User: The target is a cupin type-2 domain-containing protein from Microbacteriaceae. What chemical problem does its site pose for this nanobody?

Target: MNSTSPSNGVVSGADIRIGTGGSRRFVGAEHGAEVSYFFVENQPGEGPGLHWHPYPETWVVIEGIASIAVGEETFVAGAGDTATGPAFIPHRFTNVGDGVLRIIGIHASATIIQTFLDED

Starting nanobody: EVQVVESGGGLVQPGGSLRLSCAASGFTFGSRFIGMGWYRQAPGNQHERVAIIFSTGRTYYPDSVKGRFTISRDNAKNTGYLQMNSLKSEDTAVYYCATAYKLGPVYAEAYWGQGTQVTVSS

Co-folded model of the target and the binder:
């Protein structure tokens, strides 16, 4: 539809914001990219429930300290660290620091597919 | 080097049972073991999670198989199992096993088999 549609240039953070906070969701298929991501801002103790994807995920910690669970094992990561979670194995992360956690979760897929184990 | 091989699939009538096996080599079910799962895919569908067992022994099942399927593992044989009872035609699919391991302080990887066909047909 759209030879003049939004280009593959800069996507405004305001256009991909989730709710009223600082978290953002980027769906690569909507922007000509082959990966998707969540940029997440979590207060101490916050984090998503246990979930899985049919593709691997990579977490990059920008600020703060995360406890990252893959299955029921945990990894601790701080600013500048990168951690990985394999396809199909449930995972989650939690802010275990005293300040805000800023973390990017990169999905190896142009579309976001996730299934929560604790939903129901 | 790590290999995962599924076996035990086949043709069975509705109401029947099968036990699938997932044999792992190259890594053992030990301190680096995170968990294993069984997943299935019917033609034209995405993979569906069927059962997960974690290193702690805790399990999860979706409602579609809860009460009918049981996942287990035998660390001495380095093998996981899926006992499937009360099979229905909707259970027809290729079944895949995946086993995940911690390979470093922040790195984990899963290894998949090639799948085993389960066909439930009257």
């Amino acid at each position: 539809m759209n030879s003049t549609s939004p280009s593959n240039g800069v996507v405004s953070g305001a256009d991909i914001r989730i709710g009223t906070g600082g978290s953002r969701r980027f769906v690569g298929a909507e922007h000509g990219a082959e990966v998707s991501y969540f940029f997440v801002e979590n207060q101490p103790g916050e984090g998503p429930g246990l979930h899985w994807h049919p593709y691997p995920e990579t977490w990059v910690v920008i600020e703060g300290i995360a406890s990252i669970a893959v299955g029921e094992e945990t990894f601790v990561a701080g600013a500048g660290d990168t951690a990985t979670g394999p396809a199909f194995i449930p995972h989650r992360f939690t802010n275990v620091g005293d300040g805000v956690l800023r973390i990017i979760g990169i999905h190896a897929s142009a579309t976001i597919i996730q299934t929560f184990l604790d939903e129901d | 080097e790590v290999q995962v091989v599924e076996s035990g699939g086949g043709l069975v009538q509705p109401g029947g049972s099968l036990r699938l096996s997932c044999a792992a080599s190259g890594f053992t079910f030990g301190s680096r073991f995170i968990g294993m799962g069984w997943y299935r895919q019917a033609p034209g569908n995405q993979h569906e999670r069927v059962a997960i067992i974690f290193s702690t022994g805790r399990t999860y099942y979706p409602d579609s198989v809860k009460g009918r399927f049981t996942i287990s593992r035998d660390n001495a044989k380095n093998t996981g199992y899926l006992q499937m009872n009360s099979l229905k035609s909707e259970d027809t699919a290729v079944y895949y096993c995946a086993t995940a391991y911690k390979l470093g302080p922040v790195y984990a990887e899963a290894y998949w088999g090639q799948g085993t066909q389960v066909t439930v047909s009257s």

Reply: The site puts acidic groups, which are costly to bury without partners, beside nonpolar surface. Target E72 and E73 lie where a loop meets a strand, with V70 and F75 nearby, while other loops present W52 and the stretch from P86 to P90. Numbering is sequential along each chain.

Every structure and outcome here is a computed prediction, untested by experiment. Each variant is built on and compared with the baseline, the best design so far.

User: Does the R58K/G104A variant lose affinity for the target?

Reply: Yes, predicted affinity falls sharply, and no reliable pose emerges. In the baseline, R58 in CDR2 packs against target E72 and forms a salt bridge with it, while G104 in CDR3 has no steady contact. Lysine may pair less well, or the loop may need glycine's flexibility.

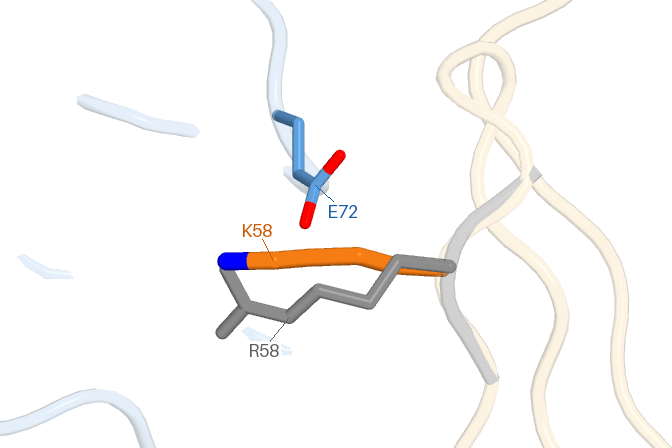
R58K is laid onto the earlier pose beside target E72, with the old side chain gray, the new one orange and target residues blue. Here and below, any dashes link polar atoms that lie close in one sampled model; the text goes by what most predictions agree on, which may be fewer bonds.

User: Tell me whether T56S/K102R binds better or worse than the baseline.

Reply: Better, as modelled, so it becomes the baseline. In CDR3, R102 keeps lysine's contact with target F75 and adds a salt bridge to E73, a plausible source of the gain. In CDR2, S56 still hydrogen-bonds to target E72 but gives up threonine's packing.

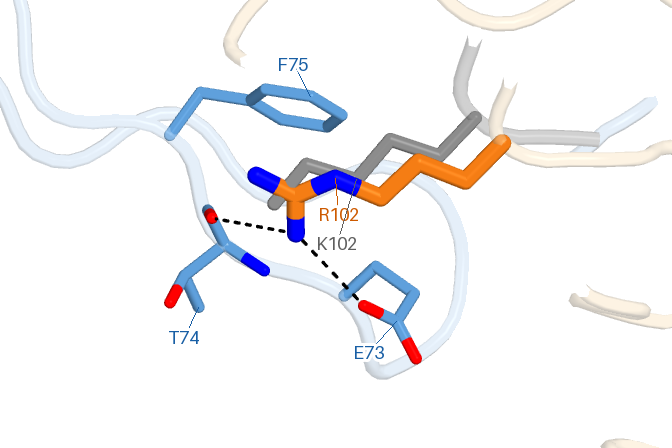
K102R is shown with target E73, T74 and F75.

User: Does G30S/F54W reduce binding?

Reply: Yes, it reduces predicted binding. In CDR2, W54 keeps phenylalanine's contacts with target G71, E72 and P90 and adds I89, but binder Y60 loses target L117. Position 30 in CDR1 has no steady contact either way. The larger ring may shift the fit.

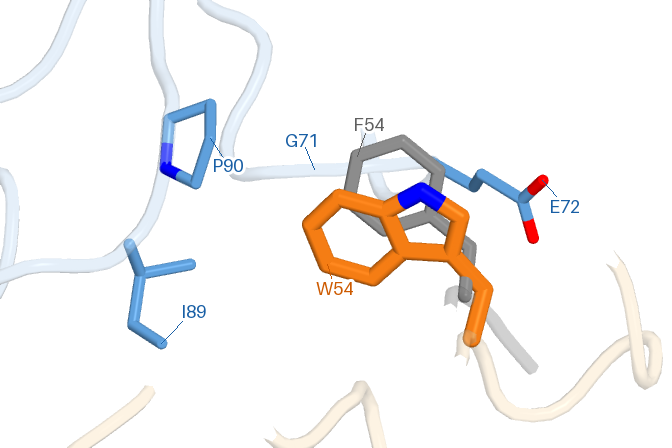
F54W is shown with target G71, E72, I89 and P90.

User: Quick check on R102E/G104N: gain, loss, or wash?

Reply: A large predicted loss, with no dependable pose. R102E puts a negative charge where arginine pairs with target E73, so repulsion is a likely cause, though replacing G104 may also hurt.

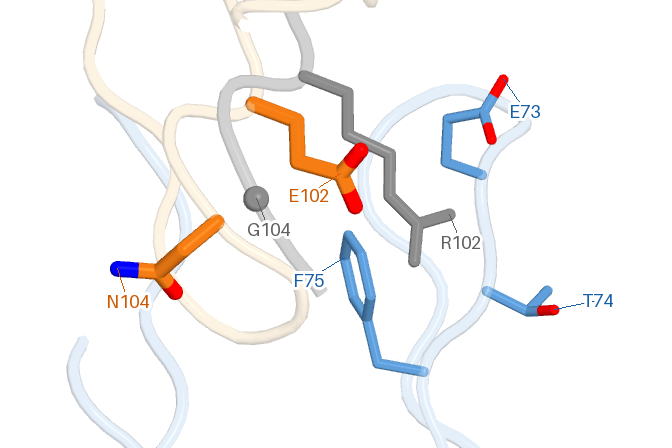
R102E/G104N is shown with target E73, T74 and F75.

User: Is I52E/Y60L a stronger or weaker binder than the baseline?

Reply: Much weaker in the prediction, which cannot place it reliably. Baseline I52 and Y60, both in CDR2, rest against target P90 and L117 respectively. A carboxylate probably suits proline's nonpolar ring poorly, and leucine has less reach than tyrosine.

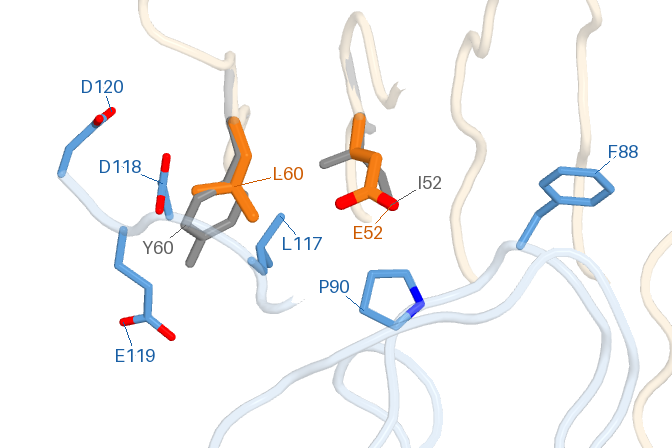
I52E/Y60L is laid onto the earlier pose near target F88, P90 and L117.

User: Does R32E/V106I lose affinity?

Reply: Yes, a great deal by prediction, leaving the pose uncertain. In the baseline, R32 in CDR1 forms a salt bridge with target E73, and V106 in CDR3 touches target F75. Charge reversal near E73 is again a suspect, although isoleucine's bulk could contribute.

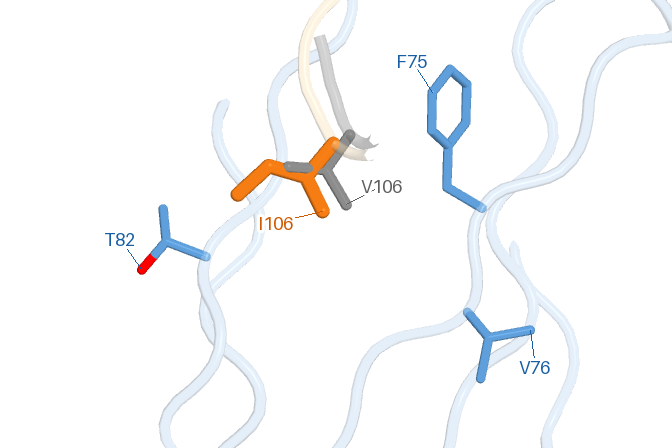
V106I is laid onto the earlier pose near target F75, V76 and T82.

User: Does F29S/Y60D/A108I leave binding better or worse?

Reply: Far better, as predicted, and all three swaps carry forward. In CDR3, A108 touches only target P86, whereas I108 also reaches V70, E73 and F75. D60 only grazes target L117, which tyrosine packs against, and position 29 in CDR1 has no steady contact before or after. The added packing may help, but no swap is isolated.

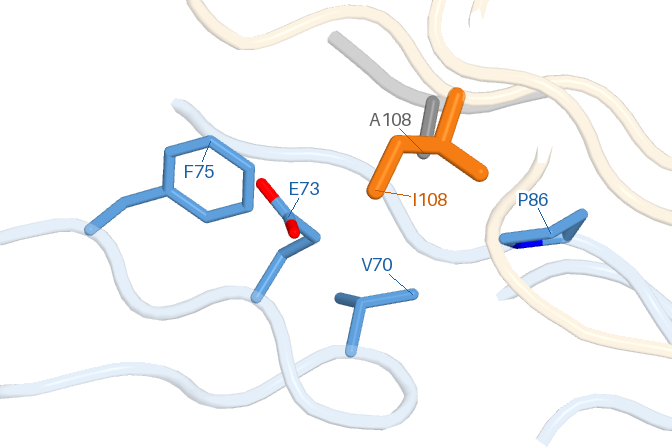
A108I is shown with target V70, E73, F75 and P86.

User: Gain, loss, or wash for V106S/I108P?

Reply: A predicted gain, making this the baseline. P108 retains only the contact with target P86, and S106, like valine, just brushes target T84. Elsewhere, binder S55 gains a hydrogen bond to target E72 and R102 packs against target E73, while binder I34 and R49 lose some packing. Proline may stiffen CDR3 in a useful shape, and serine may suit an exposed spot.

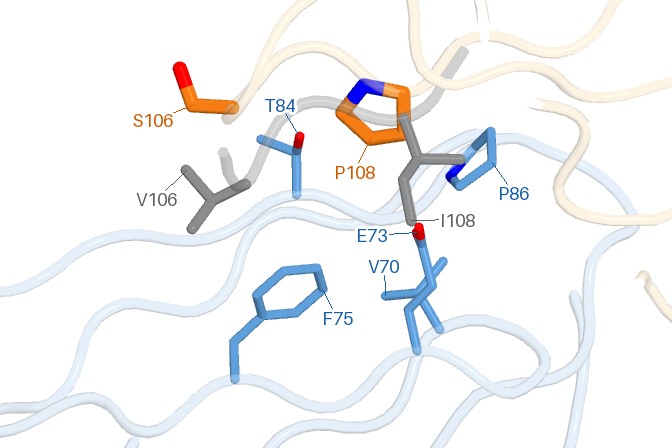
V106S/I108P is shown with target V70, E73, F75, T84 and P86.

User: Is G35F/S56H stronger or weaker than that baseline?

Reply: Much weaker, as computed. In CDR1, F35 packs against target I89 and P90, where glycine only skims I89. However, H56 loses serine's hydrogen bonds to target E72, binder S55 loses its own, and I52 leaves target P90. The new packing apparently cannot compensate.

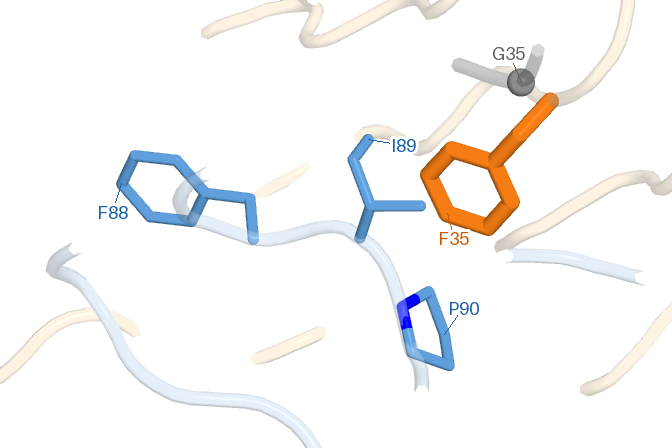
G35F is shown with target F88, I89 and P90.

User: Does G30S/I34T/E109A lose affinity?

Reply: Yes, modelled affinity drops steeply. I34 in CDR1 lightly touches target V70, G71, E73 and I89, while threonine brushes only E73. Contacts at binder positions 30 and 109 stay absent or marginal. Target E72 loses its hydrogen bond with binder S55 and its backbone one with S56, suggesting an indirect disturbance of CDR2.

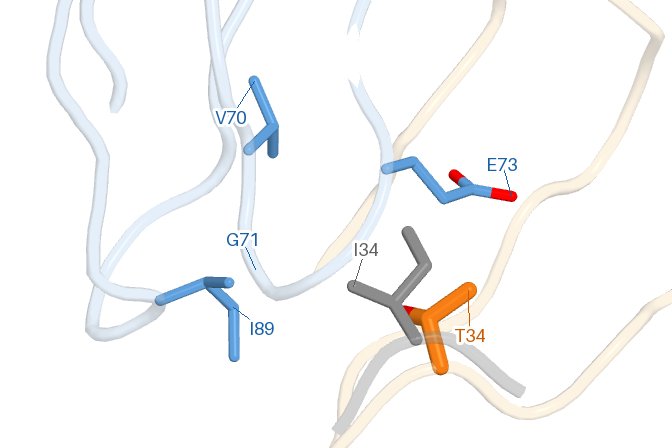
I34T is shown with target V70, G71, E73 and I89.

User: Tell me whether D60E/R102H binds better or worse.

Reply: Far worse, by prediction. H102 hydrogen-bonds to target E73 but lacks arginine's salt bridge and its packing against E73 and F75, probably because histidine is shorter and mostly neutral. E60, like aspartate, hardly reaches target L117.

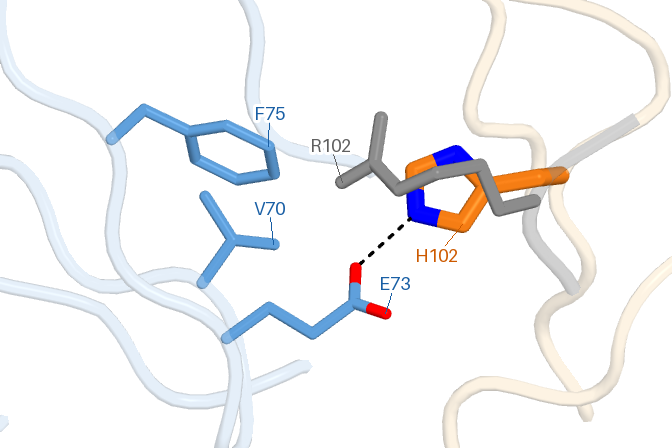
R102H is shown with target V70, E73 and F75.

User: Does F54P/S55N reduce binding?

Reply: Yes, predicted binding falls greatly, with no trustworthy pose. The swaps replace both the ring covering target G71, E72 and P90 and a serine bonded to E72. Proline may also distort the CDR2 backbone.

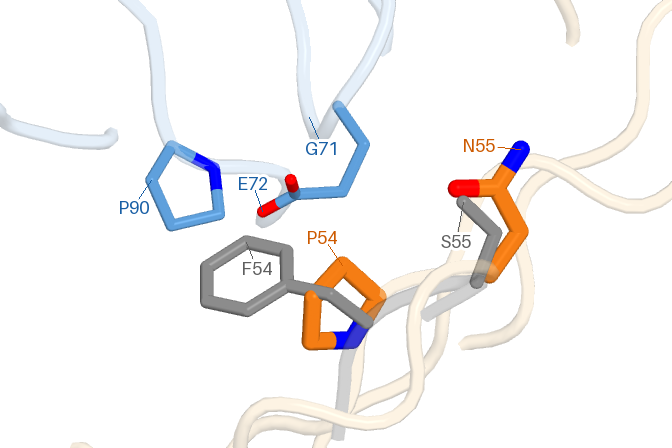
F54P/S55N is shown with target G71, E72 and P90.

User: Quick check on S56T/P108V: gain, loss, or wash?

Reply: A large computed loss. V108 still meets target P86. T56 adds packing against target E72 and keeps a hydrogen bond, but loses the backbone one. Binder S55 also lets go of target E72, and framework R49 loses its salt bridge to target D120. Branching near either loop's backbone may alter the fit.

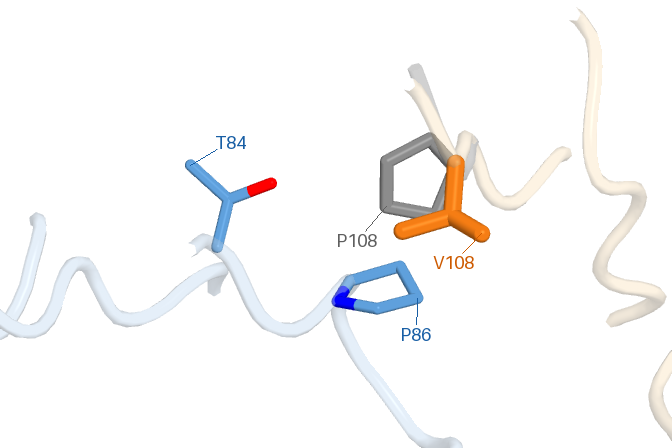
P108V is shown with target T84 and P86.

User: Is D60E/P108I stronger or weaker?

Reply: Much weaker, as modelled. I108 regains target V70, E73 and F75, while R102 stops packing against E73 and E60 stays marginal at target L117. These contacts do not readily explain so large a drop, but broader packing evidently guarantees nothing.

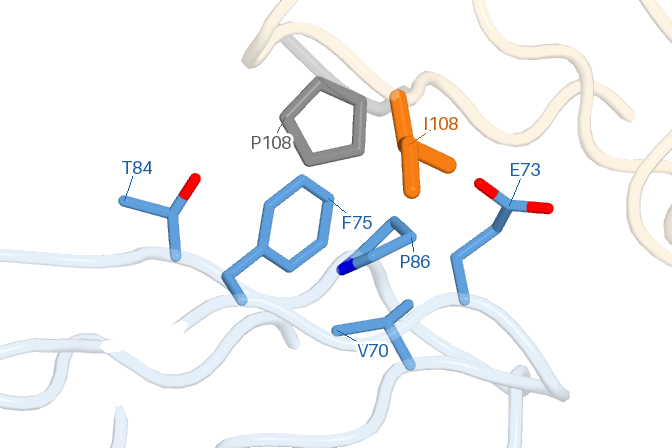
P108I is shown with target V70, E73, F75, T84 and P86.

User: Does A98L/R102Y lose affinity?

Reply: Yes, the expected loss is large. In CDR3, L98 adds target I89 to alanine's contact with F88. Y102 lies against target V70 and F75 but cannot form the E73 salt bridge, and binder R49 and S55 lose polar contacts too. Lost charge pairing, crowding by leucine, or both could be responsible.

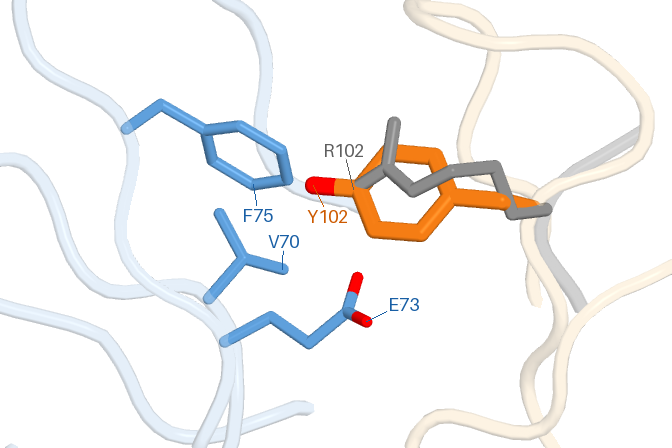
R102Y is shown with target V70, E73 and F75.

User: Does S55N/E109M leave binding better or worse?

Reply: Far worse in the prediction, with no settled pose. Baseline S55 hydrogen-bonds to target E72, whereas E109 in CDR3 only grazes target P86. F54P/S55N behaves similarly, so asparagine may fit poorly here, though it always comes with another swap.

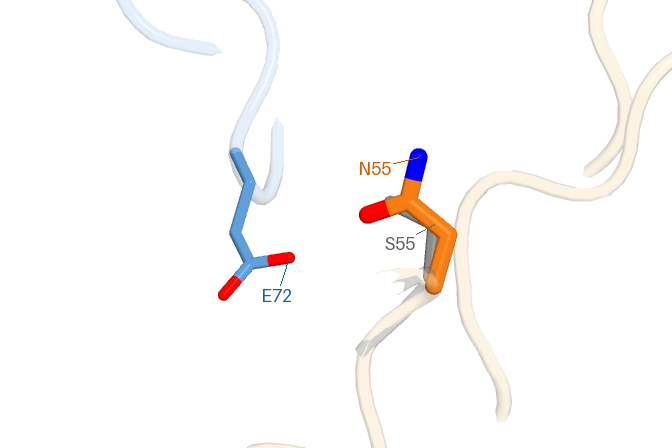
S55N is laid onto the earlier pose beside target E72.

User: Does F33I/I34T/P108I reduce binding?

Reply: Yes, severely as computed, and its placement is unresolved. F33 in CDR1 has no steady target contact but may support the loop. I34T and P108I alter residues near target E73 and P86, and each appears in an earlier losing variant, so the cause stays open.

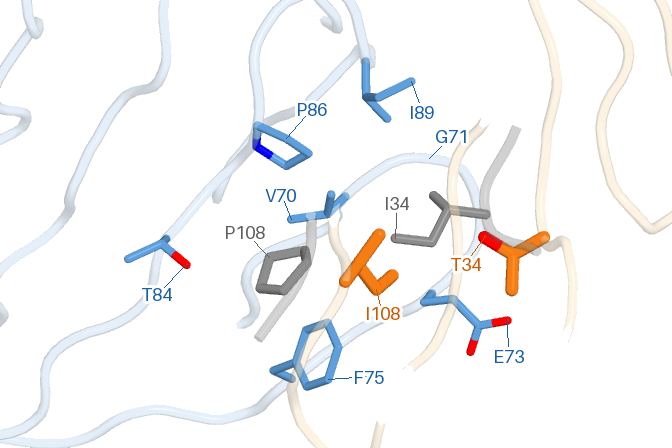
I34T/P108I is shown with target V70, E73, F75, P86 and I89.

User: Gain, loss, or wash for D60Y/S106V?

Reply: A large predicted loss. Y60 regains packing against target L117, and V106 has no steady contact. Meanwhile, binder S55 loses its bond to target E72, and R102 its packing against target E73. Both swaps restore starting residues, which suggests that D60, S106 or both help despite scarcely touching the target.

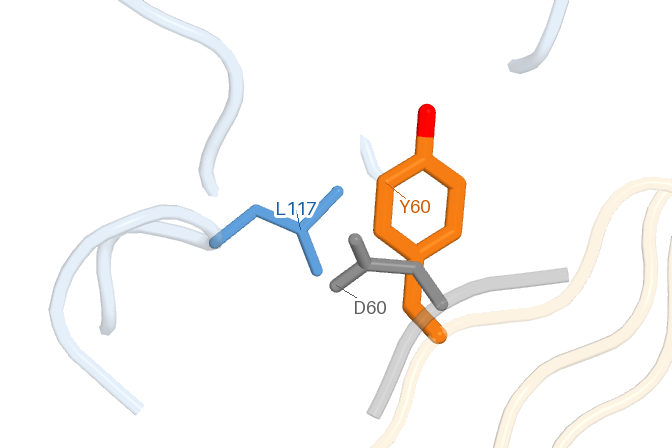
D60Y is shown with target L117.

User: Which design comes out best overall?

Reply: The V106S/I108P variant, which carries F29S/T56S/Y60D/K102R/V106S/A108P relative to the start. It is predicted to bind far better than the starting nanobody, with a confidently modelled interface.

Its sequence: EVQVVESGGGLVQPGGSLRLSCAASGFTSGSRFIGMGWYRQAPGNQHERVAIIFSSGRTDYPDSVKGRFTISRDNAKNTGYLQMNSLKSEDTAVYYCATAYRLGPSYPEAYWGQGTQVTVSS

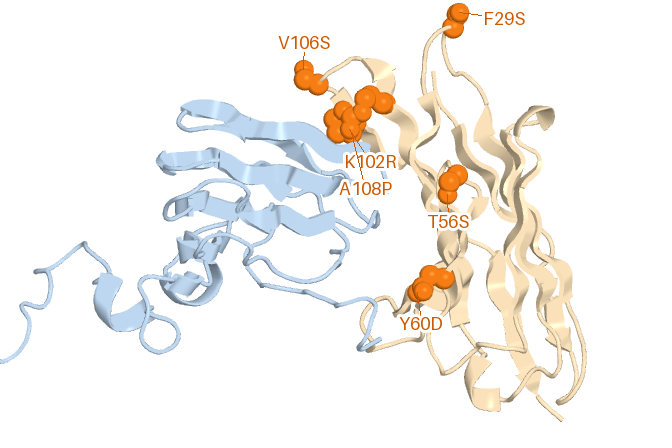
The whole final complex shows the target in pale blue and the binder in pale orange, with side chains that differ from the start as orange spheres.

User: What does this target want from a binder?

Reply: The predictions favor polar partners for its glutamates, surrounded by close packing. Binder R102 pairs with target E73 while lying against F75. Small hydroxyl side chains at binder 55 and 56, together with R58, hold target E72.

On the nonpolar side, the binder's I52 and aromatic F54 cover target P90, its small A98 and A100 meet target F88 and I89, and its P108 rests on target P86. Framework Y39, H47 and W112 gather around target F88, and R49 pairs with target D120, though no variant changes these four. Polar residues at binder 60 and 106 are favored as a pair.

The predictions argue against acidic residues at binder 32, 52 or 102, neutral replacements for R102, extra bulk at 35, 54 to 56 or 98, and replacing G104 or P108. Because every variant combines swaps, these individual preferences are inferences. Extra packing repeatedly fails to pay when polar contacts with target E72 or E73 are lost.